Reading an antibody interface with a Segeticoccus rhizosphaerae transcriptional regulator

The target is a transcriptional regulator from Segeticoccus rhizosphaerae, or possibly one domain of it: MSAATEGLDSLIHAPARLRIMVTLAGIGADNTLSFARLQQLLDLTAGNRITHLRKLDEGGYVEMAKSRRRGSTETSVHITSAGQAAFDRYRHTLTELLGEA

The starting binder is an antibody Fv with a heavy chain (HC) and a light chain (LC): VH: DVQLQESGPSLVKPSQTLSLTCSVTGDSVTDFPWSWIRKFPGNRLEYMGYVTSEESAVYNPSLKSRISITRDTSKNQYYLDLNSVTTEDTATYYCANYGGRYWGQGTLVTVSA VL: DIVLTQSPATLSVTPGNSVSLSCRASQSIGKDLHWYQQKSHESPRLLIKYTSRLLSGIPSRFRGRGRGTRFRLSINSVETEDFGMYFCQQAYSDIYTFGGGTKLEIK

Predicted starting complex, target first:
């Protein structure tokens, strides 16, 4: 990212990915959201959503998984244990930067 | 297509610093946390740590006093420095993204007098 | 420190037969276990994430199951390309650990 954010995790520190991580960390690692519900809550464009979720999944911070509902399969998303730890570090670093301003 | 390539010396003397470079192509070094893993003789794998920003990394506690993992966005590379090596650090060293999807080919580093 | 114990250390199989590889964790790790394959002179290849999620391009004859402390990787109708080392890896903590591996070899 930029020199001003050198301590912030660059997988998290992007507008769309930060919004995804805030939402998923807020509901906790034991809870999931459907892909559709996450899109609805965040009002993201289709292309933007898929790319960012894929990067978070490939990066190990979220898991996209199939789930069943009334005989149909849907994709759900949750933060992983590693993702929660990374977000907590991100939050602490950001809080320190903002306090220093 | 994300590709990783390790480079650095194949032989290091005890007490010196082992320094390796991982060159990333096909994606930005900012796109993932990037890690170093090593495989000892006898097929034991050890996760060494990973870098998340230019100033932030997470290390295996067993290595924390000797290890540094850093990255350089302008060169699209990240690095391993392992200080004060002994013959017990002889291993094949791999770079990989934290999620485990992308791996380099590995480089054998022998620590020997 | 999460220790993963793989068994057996070596498994001999005739192509066409099925096998199952075991991984046991020293504490509960939920479903946070990955499986890798490593053939001679190659880097590890991620096969399965989070116990049972098969990666794109991995043949459907590979299947993972388990939860908590006990996990298995099954290969239905082993093919000659499947021989090599198999490692489990926990993804429960920030710093991953690996099992000692199972060598799958031709009988």
């Amino acid at each position: 990212m930029s020199a001003a954010t050198e301590g912030l995790d660059s997988l998290i520190h992007a507008p769309a990915r930060l919004r995804i991580m805030v939402t998923l960390a807020g509901i906790g690692a034991d809870n999931t959201l459907s892909f559709a519900r996450l899109q609805q809550l965040l009002d993201l464009t289709a292309g933007n959503r898929i790319t960012h979720l894929r990067k978070l999944d490939e990066g190990g911070y979220v898991e996209m998984a199939k789930s069943r509902r009334r005989g149909s399969t849907e994709t759900s998303v949750h933060i992983t244990s590693a993702g929660q730890a990374a977000f907590d570090r991100y939050r602490h670093t950001l809080t320190e930067l903002l306090g220093e301003a | 297509d994300v590709q990783l390539q390790e480079s650095g010396p194949s032989l290091v003397k005890p007490s010196q610093t082992l320094s390796l470079t991982c060159s990333v192509t096909g994606d930005s070094v900012t796109d993932f946390p990037w890690s170093w893993i090593r495989k000892f003789p006898g097929n034991r794998l050890e996760y060494m740590g990973y870098v998340t920003s230019e100033e932030s990394a997470v290390y295996n506690p067993s290595l924390k006093s000797r290890i540094s993992i850093t990255r350089d966005t302008s060169k699209n590379q990240y690095y391993l420095d392992l200080n004060s090596v002994t013959t017990e650090d002889t291993a094949t060293y791999y770079c990989a993204n934290y999620g485990g999807r992308y791996w380099g080919q590995g480089t054998l580093v022998t620590v020997s007098a | 420190d999460i220790v993963l114990t793989q068994s057996p250390a070596t498994l001999s199989v005739t192509p066409g037969n099925s096998v199952s590889l075991s991984c046991r964790a020293s504490q509960s790790i939920g479903k946070d276990l990955h499986w890798y394959q490593q053939k001679s002179h190659e880097s590890p290849r991620l096969l399965i994430k989070y116990t049972s999620r098969l990666l794109s391009g991995i043949p459907s004859r590979f299947r993972g199951r388990g939860r908590g402390t006990r996990f298995r990787l099954s290969i239905n109708s082993v093919e000659t390309e499947d021989f090599g080392m198999y490692f489990c890896q926990q993804a429960y903590s920030d710093i991953y650990t690996f099992g000692g591996g199972t060598k799958l070899e031709i009988k």

The site takes in a target loop from G7 to L11, a helical stretch bearing K55, D57, E58 and G59, the loop residues G60 and Y61, strand residues E63 to A65 and H78, and further helical positions at S81, A82 and R89. Binder residues always carry HC or LC here, and residues without a chain label belong to the target. Numbering runs sequentially along each chain and follows no antibody scheme.

All the structures and binding outcomes we discuss are computed, and none is measured. Each mutant is made from the best design so far and compared with it.

Q: Does the HC S56R substitution tend to improve or spoil predicted binding?

A: It tends to spoil it badly. HC S56, in CDR-H2, only grazes G7, and with arginine there the complex has no reliable modelled arrangement. A long, positive side chain may be hard to fit so near the target's R89, though that is an inference. We keep the starting design.

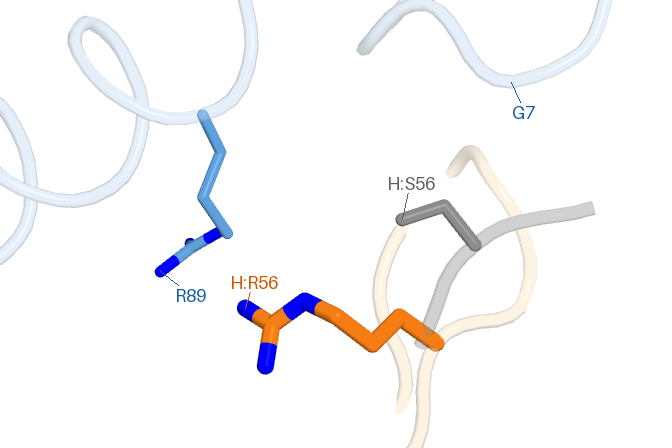
HC S56R near target G7 and R89, with the old side chain gray, the new one orange and target residues blue, as in all the close-ups. These views use one predicted model apiece and draw its polar contacts as dashes; the discussion ignores those that don't recur across predictions.

Q: What is the predicted consequence of HC D31S for target engagement?

A: Probably stronger engagement. In CDR-H1, HC D31 forms a salt bridge with K55, and the serine makes a hydrogen bond to it instead. That exchange does not by itself explain a gain. Perhaps, with HC D27 already paired to K55, a neutral partner serves better than another acid that must shed water. This becomes the best design so far.

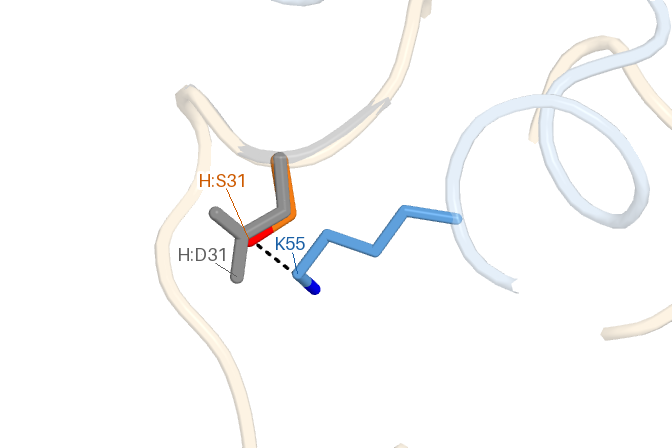
HC D31S with target K55.

Q: Would you expect LC R53E to make a better or a worse binder?

A: Neither; it is predicted to stay comparable. LC R53, in CDR-L2, has a salt bridge with D57 and a hydrogen bond to the M64 backbone. Glutamate gives these up, rests against A65 and sits near the like charge of E63, while LC K49 loses its hydrogen bond to the D57 backbone. The contacts look poorer and do not account for the even result. The arginine stays.

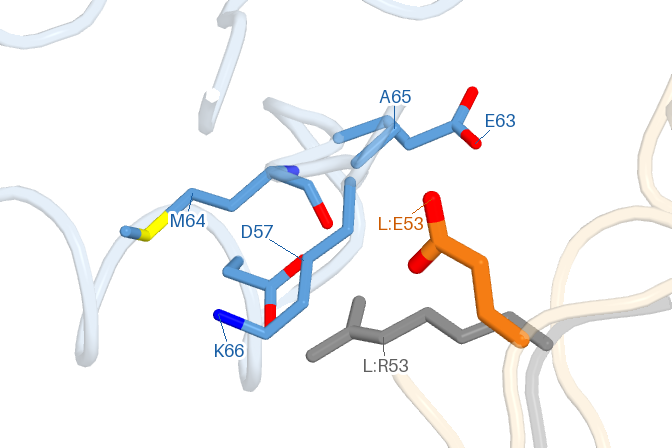
LC R53E with target D57, E63, M64, A65 and K66.

Q: Is the HC T52K/S53A mutant predicted to be a poorer binder than the best design so far?

A: Yes, a much poorer one. In CDR-H2, HC T52 lies against D9 and shares a backbone hydrogen bond with S10, while HC S53 touches G7. The mutant cannot be placed on the target with confidence. Lysine adds length and charge, and alanine removes a hydroxyl, but we cannot tell which matters. Both are dropped.

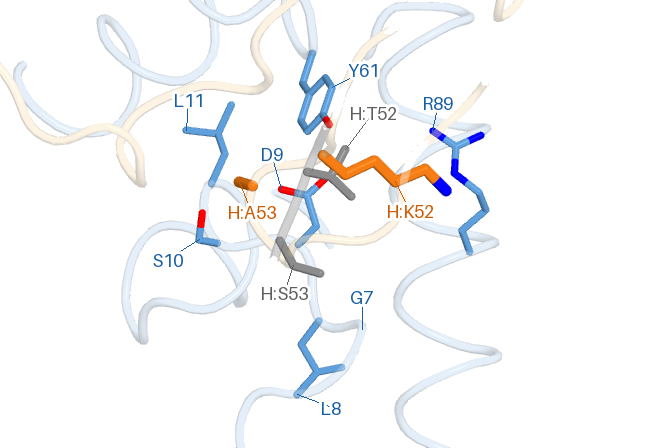
HC T52K/S53A laid onto the earlier design's pose, with target G7 to L11, Y61 and R89.

Q: Does HC E54W tend to help or harm modelled binding?

A: It tends to harm it severely. At this stage HC E54, also in CDR-H2, has no consistent contact with the target, yet tryptophan leaves the docking uncertain. No lost contact explains this. Possibly the large ring lacks room beside the loop around G7. We retain the glutamate.

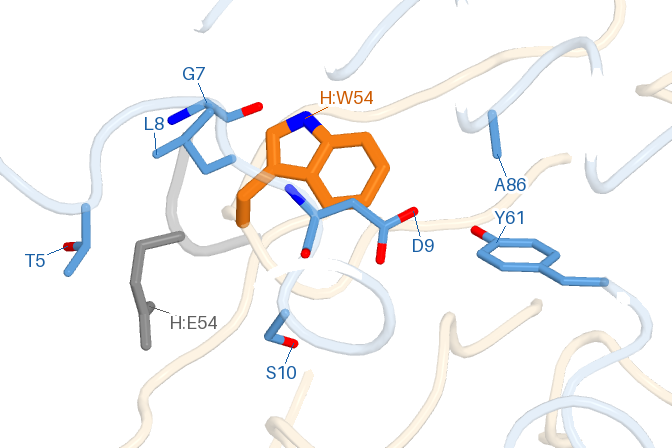
HC E54W laid onto the earlier design's pose, with target T5, G7 to S10, Y61 and A86.

Q: What would you predict for target engagement after HC R101Y?

A: Probably stronger engagement. HC R101, in CDR-H3, makes a salt bridge with E58. Tyrosine hydrogen-bonds to D57 and lies against both D57 and E58, so a ring with a polar tip seems to suit this helix surface better than a flexible positive chain.

The wider interface shifts too. HC G99 gains a backbone hydrogen bond with E58, HC P33 meets G59, and LC K49 meets E63. Meanwhile HC Y50 loses its hydrogen bond to R89, and HC T52 loses its hold on D9 and S10. We carry this mutant forward.

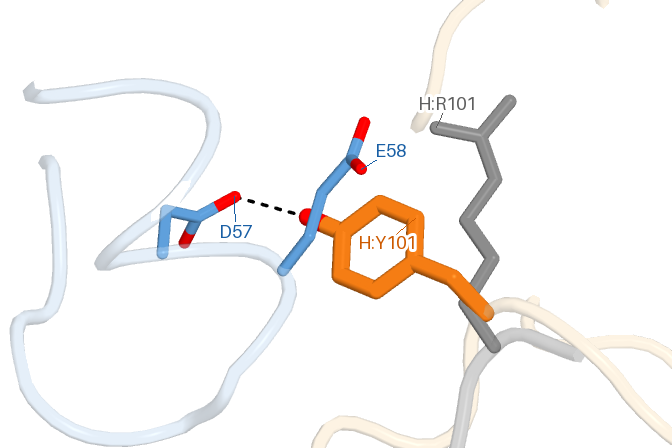
HC R101Y with target D57 and E58.

Q: Does HC T52S/N97Y give a better or a worse binder in the prediction?

A: A far worse binder is predicted. HC T52 now only skims D9, Y61 and R89, while HC N97, in CDR-H3, hydrogen-bonds to the E58 backbone. No dependable complex emerges for the mutant. Tyrosine may be too large to take over the asparagine's role, but the serine could also contribute. Neither is kept.

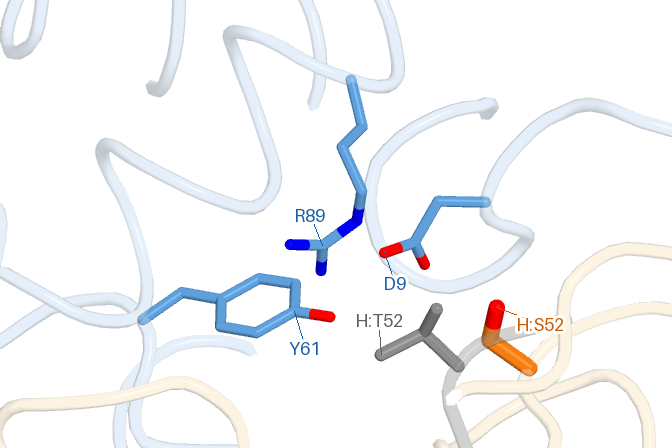
The HC T52S substitution with target D9, Y61 and R89.

Q: Is the HC F32H mutant expected to bind more poorly than the best design so far?

A: No, it is predicted to be equivalent. HC F32, in CDR-H1, covers K55, E58 and G59, whereas the smaller, more polar histidine reaches only E58. HC D27 loses its salt bridge with K55, and LC R53 gains a hydrogen bond to the M64 backbone. These shifts may offset one another. Phenylalanine remains.

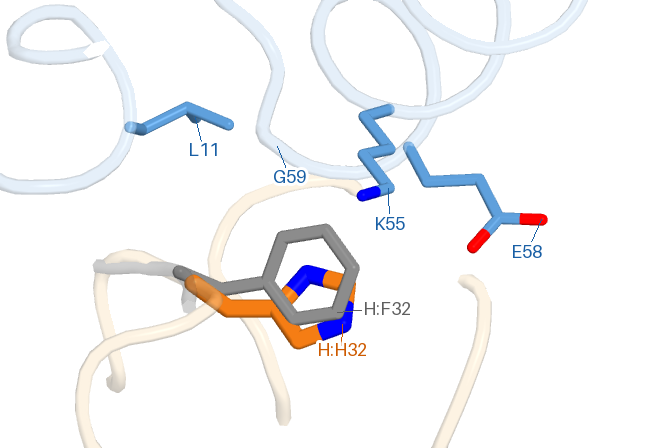
HC F32H with target L11, K55, E58 and G59.

Q: Do HC V58F and LC Y92K together tend to improve or spoil predicted binding?

A: They tend to improve it. HC V58, in CDR-H2, hardly reaches R89, but phenylalanine settles against it, and aromatic faces are often good partners for arginine. In CDR-L3, LC Y92 only brushes S81, while the lysine hydrogen-bonds to it through the binder's backbone, which tells us little about the value of its charge.

Elsewhere, HC S53 gains hydrogen bonds to D9 and the S10 backbone, and HC E54 comes against G7. We cannot divide the credit between the substitutions, and both enter the best design so far.

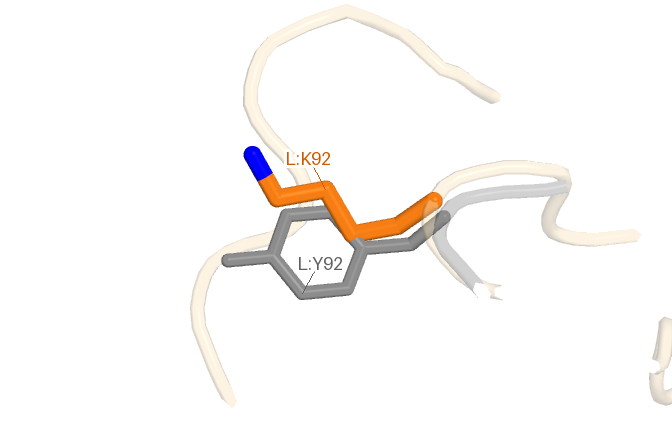
The LC Y92K substitution, with no target residue close enough to be drawn.

Q: What consequence do you predict for target engagement from HC T52W/G99D?

A: Probably much weaker engagement. HC T52 makes only glancing contact with Y61 and R89, and HC G99, in CDR-H3, has its backbone hydrogen bond with E58. The mutant finds no convincing position on the target. Tryptophan could crowd CDR-H2, and aspartate would bring negative charge toward an acidic patch. Either could be responsible, and we keep neither.

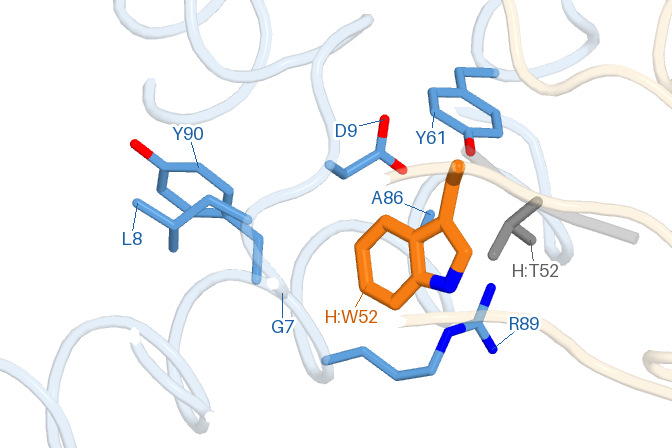
The HC T52W substitution with target G7 to D9, Y61, A86, R89 and Y90.

Q: Is HC Y102H likely to make this a better or a worse binder?

A: Neither; modelled binding stays comparable. HC Y102, in CDR-H3, both hydrogen-bonds to E58 and leans against it. Histidine preserves the hydrogen bond without the close packing, which suggests that a polar ring of either size will serve. We stay with tyrosine.

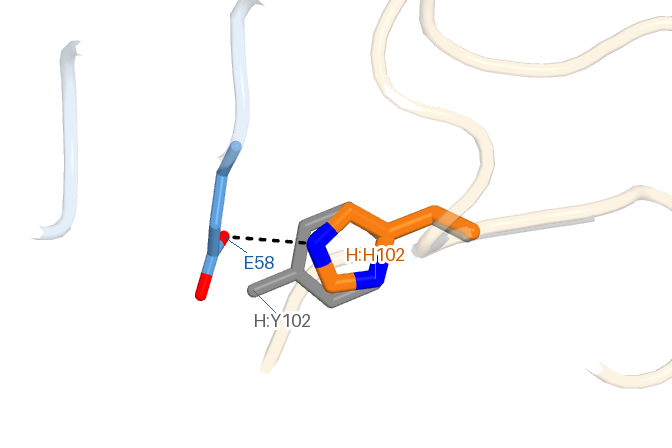
HC Y102H with target E58.

Q: Is the HC G99T mutant a poorer predicted binder than the best design so far?

A: Yes, it is predicted to be poorer. The backbone-to-backbone hydrogen bond from HC G99 gives way to a threonine that still bonds to the E58 backbone and also presses against that residue. LC R53, however, loses its hydrogen bond to the M64 backbone. A branched side chain may disturb the close approach that glycine allows, so added contact need not help. Glycine stays.

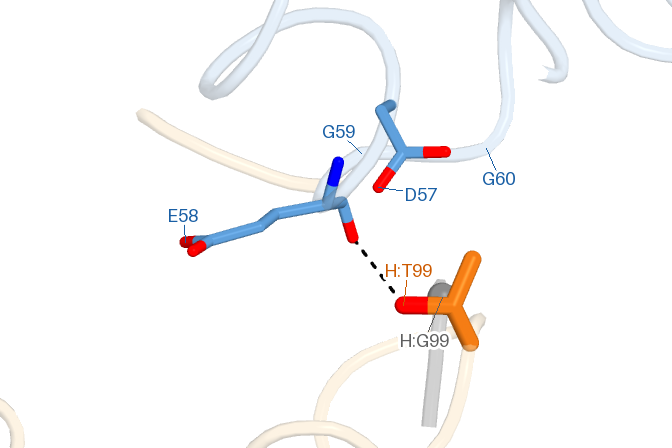
HC G99T with target D57, E58, G59 and G60.

Q: Does HC N97R tend to strengthen or weaken computed binding?

A: It tends to weaken it greatly. Arginine swaps the hydrogen bond from HC N97 to the E58 backbone for a salt bridge with E58. HC F32 gains contact with L11, but HC G99 loses its backbone bond to E58, HC P33 leaves G59, and HC S56 leaves R89. The longer side chain seems to win its charge pair at the expense of the surrounding fit. We keep the asparagine.

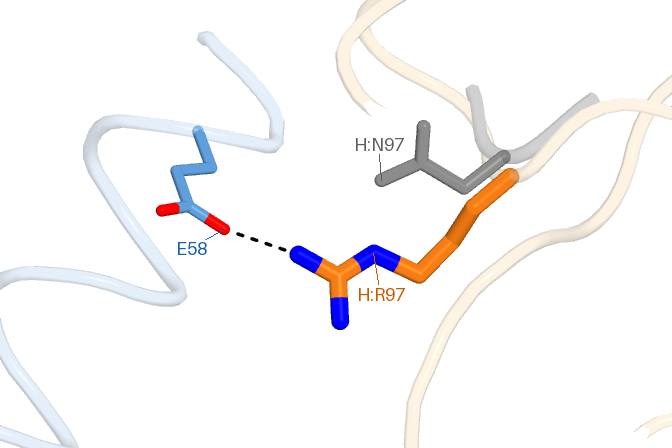
HC N97R with target E58, the old binder laid onto the new pose.

Q: What should we predict for target engagement with HC S56T?

A: Probably no change in engagement. By now HC S56 rests against R89, and threonine makes only slight contact there. Set beside the earlier arginine mutant, this suggests that the position accepts a small, neutral side chain without depending on its exact packing. Serine is retained.

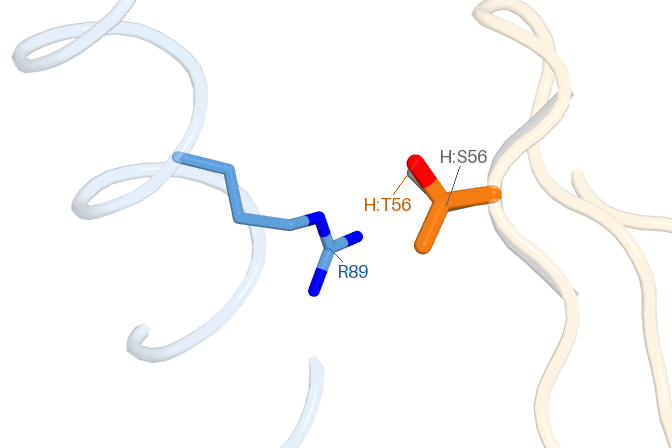
HC S56T with target R89.

Q: Would you expect a better or a worse binder from HC F32L?

A: Neither; the prediction is comparable. Leucine keeps the contacts of HC F32 with K55 and E58 but misses G59. HC T30 gains a backbone hydrogen bond to S10, while LC K92 loses its own to S81. Apparently this position does not require an aromatic ring. The best design so far is unchanged.

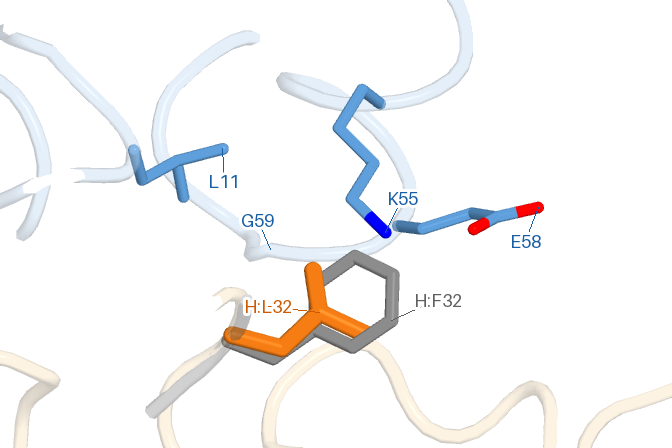
HC F32L with target L11, K55, E58 and G59.

Q: Is the LC D94L mutant expected to be a poorer binder than the best design so far?

A: No, it is modelled as equivalent. LC D94, in CDR-L3, has a salt bridge with R89 in the starting design but now simply sits against A82. Leucine touches both S81 and A82, while HC Y98 loses contact with G60. Neither the charge nor the extra hydrophobic surface seems decisive, and aspartate stays.

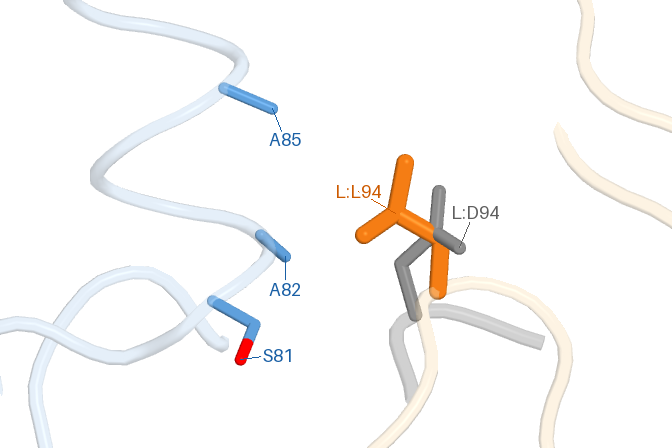
LC D94L with target S81, A82 and A85.

The best design overall carries HC D31S/V58F/R101Y and LC Y92K. It is predicted to bind far better than the starting design, and its interface is modelled with confidence.

Its sequence is: VH: DVQLQESGPSLVKPSQTLSLTCSVTGDSVTSFPWSWIRKFPGNRLEYMGYVTSEESAFYNPSLKSRISITRDTSKNQYYLDLNSVTTEDTATYYCANYGGYYWGQGTLVTVSA VL: DIVLTQSPATLSVTPGNSVSLSCRASQSIGKDLHWYQQKSHESPRLLIKYTSRLLSGIPSRFRGRGRGTRFRLSINSVETEDFGMYFCQQAKSDIYTFGGGTKLEIK

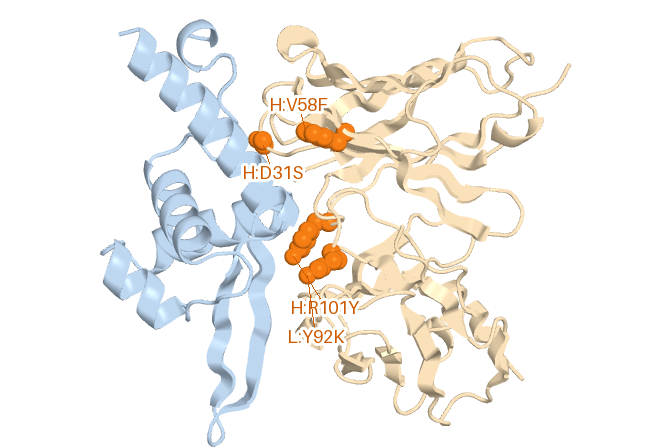
The whole final complex, with the target pale blue, the binder pale orange and the side chains that differ from the start shown as orange spheres.

So what does this target want from a binder? Around D57 and E58, the predictions favor a close, uncharged CDR-H3. That means asparagine at HC 97 and glycine at HC 99 to meet the E58 backbone, tyrosine at HC 101, and tyrosine or histidine at HC 102. Beside K55, where HC D27 supplies a salt bridge, they prefer serine to aspartate at HC 31 and accept phenylalanine, leucine or histidine at HC 32.

Toward D9, S10 and R89, the favored design uses HC S53 for hydrogen bonds, HC E54 for a salt bridge with R89, a small neutral residue at HC 56, and a ring at HC 58, whose benefit is seen only together with LC Y92K. LC K49, LC Y50 and LC R53 cover the strand around E63, although LC 53 tolerates charge reversal and LC 94 accepts leucine.

The predictions argue against tryptophan at HC 54, arginine at HC 56 or HC 97, and threonine at HC 99. They also counsel caution at HC T52, where every mutant fares much worse but always carries a second substitution. Above all, they favor preserving the fit against the E58 helix over adding a salt bridge for its own sake.